Mutations in a nanobody directed at a bacterial four helix bundle protein

The starting design is a 126-residue nanobody (VHH) that adopts no reliable position on its target, a bacterial four helix bundle protein. All structures and binding effects described here are computed predictions, and none has been measured.

Target sequence: MVKMDKSYKNLKIWQKADLVFDMVCEDIKNWPNDKVANSISYQVLDSTGSISANIAEGYGRGGPREFEQFLRYSRGSCAETDNWLFKAQKRNFITDSRYKSYEKLMEELNIKESTK

Starting nanobody sequence: EVQLVESGGGLVQPGGSLRLSCAASGRTTTFLAMAWFRQAPGQEREFVAGIRSVDGSTLYADSVRGRFTNSRDNSKNTLYLQMNSLRAEDTAVYYCAASAVLPDEVPTSPSEFQYWGQGTLVTVSS

Folding the sequences together gives this model.
Amino acid sequence: MVKMDKSYKNLKIWQKADLVFDMVCEDIKNWPNDKVANSISYQVLDSTGSISANIAEGYGRGGPREFEQFLRYSRGSCAETDNWLFKAQKRNFITDSRYKSYEKLMEELNIKESTK
Amino acid sequence: EVQLVESGGGLVQPGGSLRLSCAASGRTTTFLAMAWFRQAPGQEREFVAGIRSVDGSTLYADSVRGRFTNSRDNSKNTLYLQMNSLRAEDTAVYYCAASAVLPDEVPTSPSEFQYWGQGTLVTVSS
Repeated sequence: MVKMDKSYKNLKIWQKADLVFDMVCEDIKNWPNDKVANSISYQVLDSTGSISANIAEGYGRGGPREFEQFLRYSRGSCAETDNWLFKAQKRNFITDSRYKSYEKLMEELNIKESTK
Repeated sequence: EVQLVESGGGLVQPGGSLRLSCAASGRTTTFLAMAWFRQAPGQEREFVAGIRSVDGSTLYADSVRGRFTNSRDNSKNTLYLQMNSLRAEDTAVYYCAASAVLPDEVPTSPSEFQYWGQGTLVTVSS
């Protein structure tokens, strides 16, 4: 393997996705220890982790066509993350204001601005 | 449990500089906005500078614009306030504040912040 390029951490979209992951890690610590909460927590950790992981993978493969494809995967992971966070909100595992913060952050993540 | 800890305060001459730091202990809370407030004796707390974490947007009180720079170290979750060209009227206790709610724009009211430090004294001798 050639020298690994870690510059994906400078991407604004990766930094925002990483922030969403940190928020999920924080929130699940306060969720009840039952089958429903545990199931949602595992699913949302996986989907949220995929947002940033797809960005990093697309960057690492090199080439604009590959990067675009992995950004599409990342957008799919955002939708899945919203699905699980909505379910968490409905069960009061996160507050309405916290859920709105997630929505806003993921919306800002998907806007094509200073990402390159 | 989260504690904000300010540092860097002290005595400085007019025209001098200080750099304040604010760090979170525990690192269990993701902050989406952070700000500096200050309070002089006999006065109410006033907004000094704020930053919106997601995009780094900053806002400054008119009295400090051009002299103070608010910045954040993404890797350390630390907020800095670089204070240049200090004046006697900058004498105050400076408080770090943080919010776990993502705001539409940089918040400037104390009621929008859930976490507060104990404060660090800055004295500018005239």

Each candidate is made from, and compared with, the best design so far, called the parent. Residues belong to the binder unless identified as the target's.

The predicted effect of T30V+L102Y on binding is positive. A defined pose emerges, with Val30 in CDR1 resting against target Asp22, Met23 and Glu26 and making a backbone hydrogen bond to target Arg98. In CDR3, Tyr102 lies along target Ser101, Lys104, Leu105 and Glu108, with a backbone hydrogen bond to the serine and a hydrogen bond to the glutamate. Tyrosine's ring and hydroxyl plausibly suit this partly polar surface, although neither mutation can be credited alone. This candidate becomes the parent.

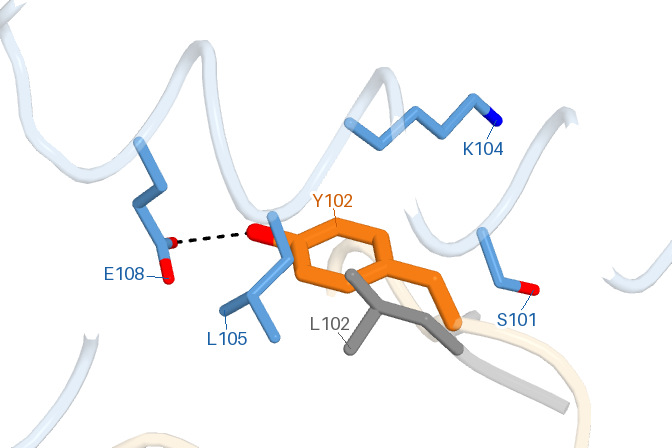
L102Y is shown beside target Ser101, Lys104, Leu105 and Glu108, with the old side chain gray, the new one orange and target residues blue. Each close-up shows one of several predicted models, with close polar atoms joined by dashes; only those that persist from model to model count as bonds in the text.

Carrying V30R+Y102N, the binder is predicted to be greatly impaired relative to the parent. Its placement becomes uncertain again. Arginine may be too long for valine's site at target Met23, and asparagine cannot cover the surface that tyrosine spans around target Leu105.

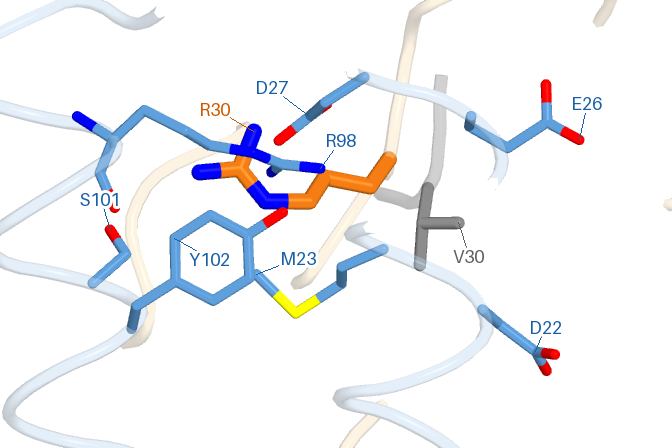
V30R is overlaid on the parent's pose near target Asp22, Met23, Glu26 and Arg98.

The affinity of V30I+L32F+S53R is estimated to be far lower than the parent's. In the parent, Val30 and Leu32 of CDR1 both touch target Met23, while Ser53 in CDR2 has no consistent partner. Enlarging both neighbors of the methionine might crowd it, but the candidate has no dependable pose in which to check this.

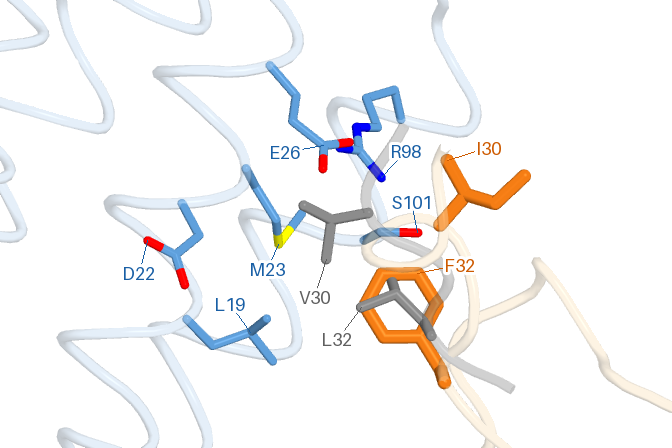
V30I+L32F is shown with target Leu19, Asp22, Met23 and Glu26.

The computed effect of R52L+Y102I on binding is negative, and no clear pose remains. In the parent, target Glu108 forms a salt bridge with Arg52 in CDR2 and a hydrogen bond with Tyr102. The new hydrocarbon side chains can supply neither, which may account for the decline.

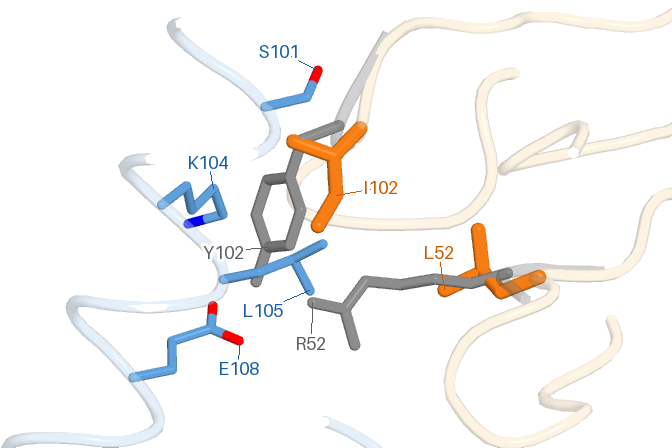
R52L+Y102I is shown with target Ser101, Lys104, Leu105 and Glu108.

With V30F+L32Y+Y102T, the binder is expected to bind much more weakly than the parent. It cannot be placed with confidence. Aromatic rings replace both aliphatic contacts with target Met23, and a short threonine replaces the tyrosine along target Lys104 and Leu105. Crowding in CDR1 and lost packing in CDR3 could each contribute.

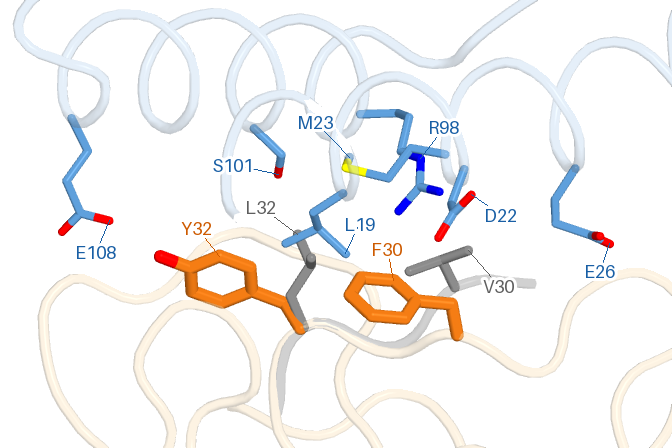
V30F+L32Y is overlaid on the parent's pose near target Leu19, Asp22, Met23 and Glu26.

The affinity of T28R+V30I+S53R is estimated to be far higher than the parent's. Ile30 keeps valine's packing against target Asp22, Met23 and Glu26, while its backbone hydrogen bond moves from target Arg98 to target Glu26. Arg53 reaches target Leu19, which serine did not. Arg28 gives up threonine's hydrogen bond to target Glu26 and approaches the like charge of target Arg98, but Thr29 gains hydrogen bonds to that glutamate, including through the backbone. The added packing and bonding plausibly outweigh any repulsion. V30I and S53R fared poorly alongside L32F, so their company matters. All three mutations are carried forward.

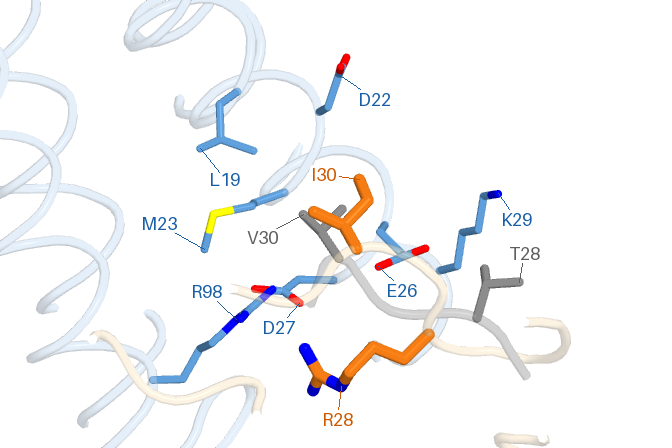
T28R+V30I is shown with target Asp22, Met23, Glu26, Asp27 and Arg98.

The predicted effect of I30G+V54A on binding is strongly negative. Glycine removes the side chain lying against target Asp22, Met23 and Glu26, and alanine trims the CDR2 valine that touches target Lys16 and Leu105. The pose becomes unreliable, consistent with a loss of nonpolar packing.

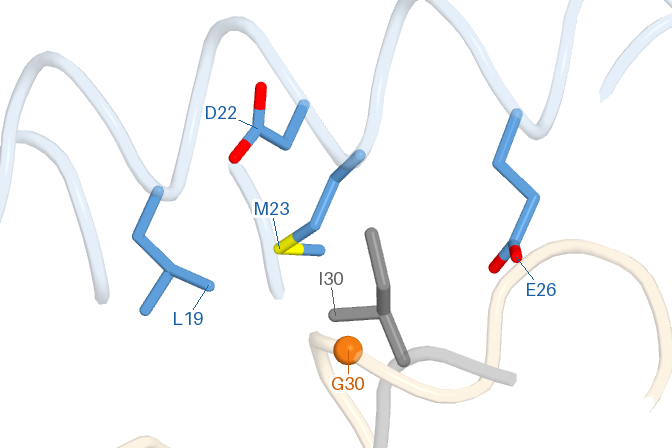
I30G is overlaid on the parent's pose near target Leu19, Asp22, Met23 and Glu26.

Carrying R28D+T29Y+R53W, the binder is modelled as severely impaired, with no settled pose. Aspartate might be expected to suit nearby target Arg98 better than arginine does. However, bulky rings also replace Thr29, which bonds to target Glu26, and Arg53, which touches target Leu19, so the charge reversal cannot be judged separately.

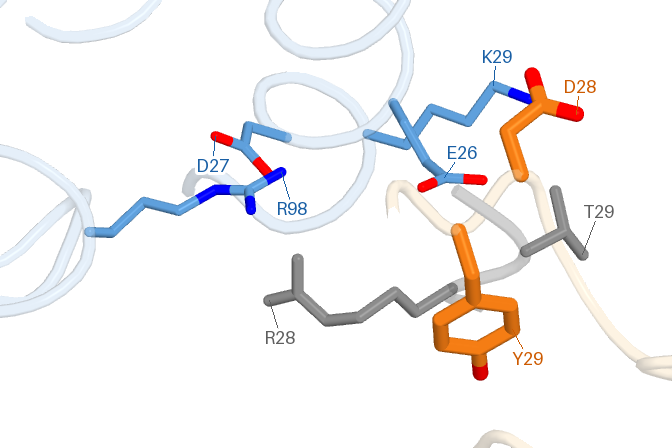
R28D+T29Y is overlaid on the parent's pose near target Glu26, Asp27, Lys29 and Arg98.

The estimated affinity of R28Y+T29A is far below the parent's. Tyr28 removes the like-charge pairing and packs against target Asp27 and Arg98, and Ile30 gains a backbone hydrogen bond to that arginine. Yet Ala29 only grazes target Glu26, Ile30 loses contact with target Asp22, and the salt bridge from Arg52 to target Glu108 disappears. These losses, including the Thr29 hydrogen bonds, appear to outweigh the gains.

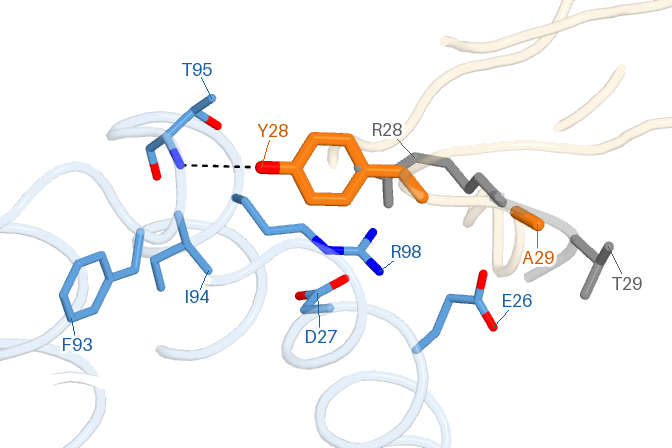
R28Y+T29A is shown with target Glu26, Asp27 and Arg98.

The computed effect of T29R+I30H on binding is strongly negative, and the pose is uncertain. Both original residues engage target Glu26. Although arginine complements that charge, it probably cannot reproduce threonine's short-range hydrogen bonds, and histidine is flatter and more polar than the isoleucine against target Met23.

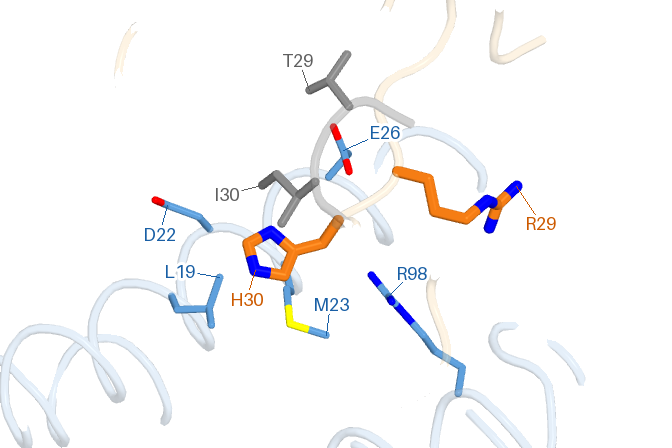
T29R+I30H is overlaid on the parent's pose near target Asp22, Met23 and Glu26.

With T29R+R52Y+A100Y, the binder is predicted to bind far less well than the parent. No convincing placement is found. The mutations remove the side chains that pair positions 29 and 52 with target Glu26 and Glu108, respectively. They also put a ring at CDR3 position 100, where alanine lightly brushes target Arg98 and Ser101 and space may be limited.

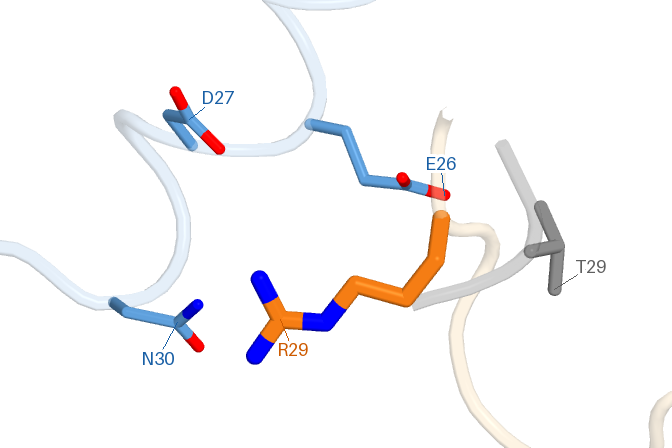
T29R is overlaid on the parent's pose near target Glu26, Asp27 and Asn30.

The affinity of R27K+Y102R is estimated to be much lower than the parent's, and its pose is unresolved. In the parent, Arg27 in CDR1 packs against and hydrogen bonds to target Asn30, and lysine keeps the charge without the flat guanidinium group. Arg102 could in principle pair with target Glu108, but may lack tyrosine's fit along the helix.

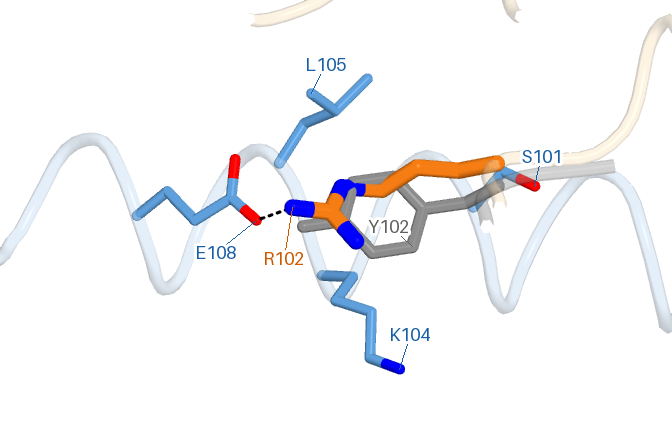
Y102R is shown with target Ser101, Lys104, Leu105 and Glu108.

The modelled effect of I30Y+Y102F on binding is strongly negative, again without a reliable pose. Phenylalanine keeps the ring at position 102 but has no hydroxyl to offer target Glu108. The cost of that loss is unclear, because Tyr30 may also be too large for isoleucine's site at target Met23.

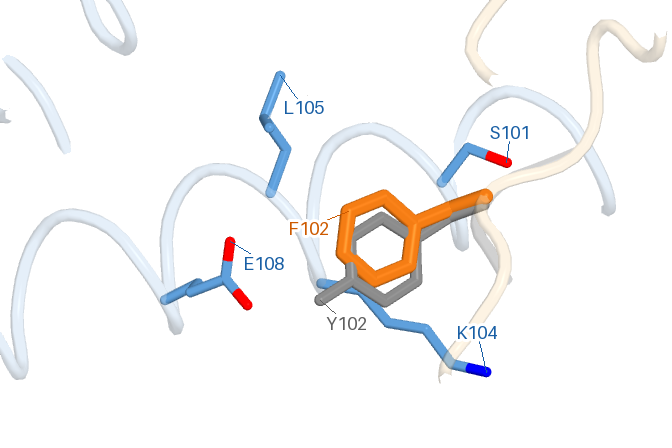
Y102F is shown with target Ser101, Lys104, Leu105 and Glu108.

Carrying L32F+P103T, the binder is predicted to be improved in binding. Phe32 retains leucine's contacts in this parent, target Met23 and Leu105, and adds target Ser101, suggesting that the ring better fills the space between the helices. Neither proline nor threonine at CDR3 position 103 contacts the target consistently, so contacts do not explain any contribution there. The earlier unfavorable trio V30I+L32F+S53R is now present in full, and T28R, P103T or both may help accommodate it. This candidate becomes the parent.

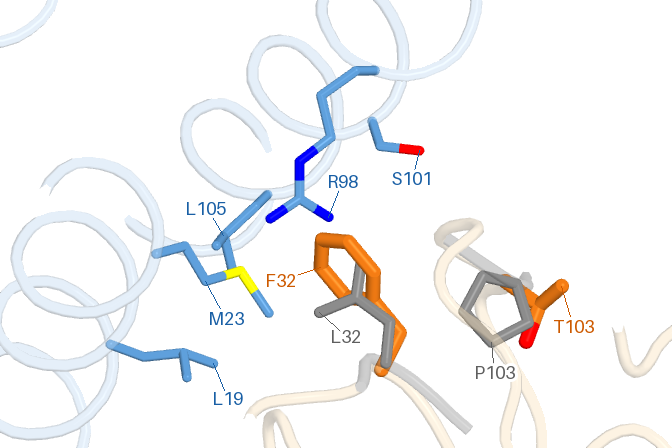
L32F+P103T is shown with target Met23, Ser101 and Leu105.

The estimated affinity of F32M+A100W is far lower than the parent's. Met32 still touches target Met23 and Ser101 but no longer reaches target Leu105. Trp100 packs against target Arg98, exchanging alanine's backbone hydrogen bond to that residue for one to target Ser101. Ile30 gains a backbone bond to target Arg98, while Arg28 loses both its proximity to that arginine and the salt bridge it makes with target Asp27 in the parent. The bulky tryptophan may be displacing CDR1, though its effect is not isolated.

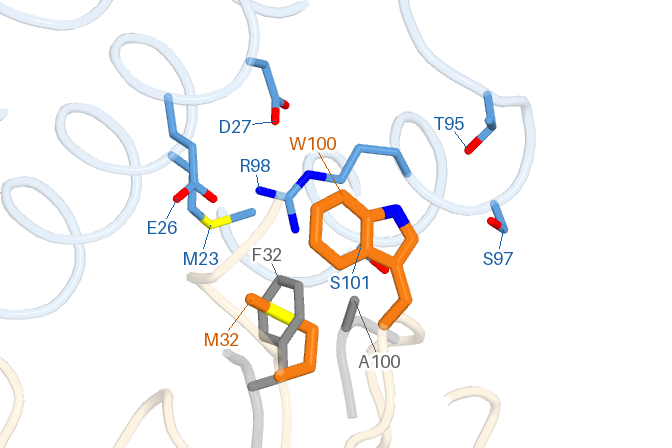
F32M+A100W is shown with target Met23, Asp27, Arg98 and Ser101.

The best design overall is the L32F+P103T candidate, which differs from the start by T28R+T30I+L32F+S53R+L102Y+P103T. It has a confidently modelled interface and far better predicted binding than the starting design.

Final sequence: EVQLVESGGGLVQPGGSLRLSCAASGRRTIFFAMAWFRQAPGQEREFVAGIRRVDGSTLYADSVRGRFTNSRDNSKNTLYLQMNSLRAEDTAVYYCAASAVYTDEVPTSPSEFQYWGQGTLVTVSS

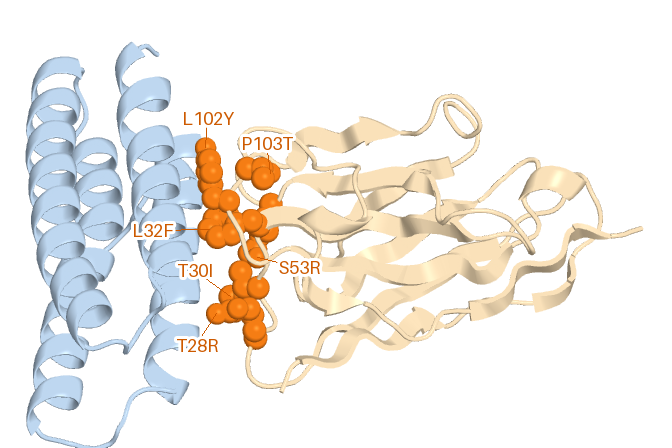
The final complex is shown with the target pale blue, the binder pale orange and side chains that differ from the start as orange spheres.

The predictions favor a binder that covers target Met23 and Leu105 with nonpolar side chains and makes polar bonds to the flanking target Glu26 and Glu108. At the center, they favor a branched aliphatic residue at position 30, phenylalanine at 32 in a compatible background, and tyrosine at 102. Thr29 supplies hydrogen bonds to target Glu26, and Arg52 a salt bridge to target Glu108. Around them, Arg27, Arg28, Arg53 and Val54 meet target Asn30, Asp27, Leu19 and Lys16, respectively. Like charges are tolerated between Arg28 and target Arg98, and between Asp55 and target Glu108. The predictions disfavor candidates that replace Thr29, Arg52 or Tyr102, put glycine, arginine or a ring at position 30, or add aromatic bulk at 100. Because every candidate combines mutations, these preferences for individual positions remain inferences.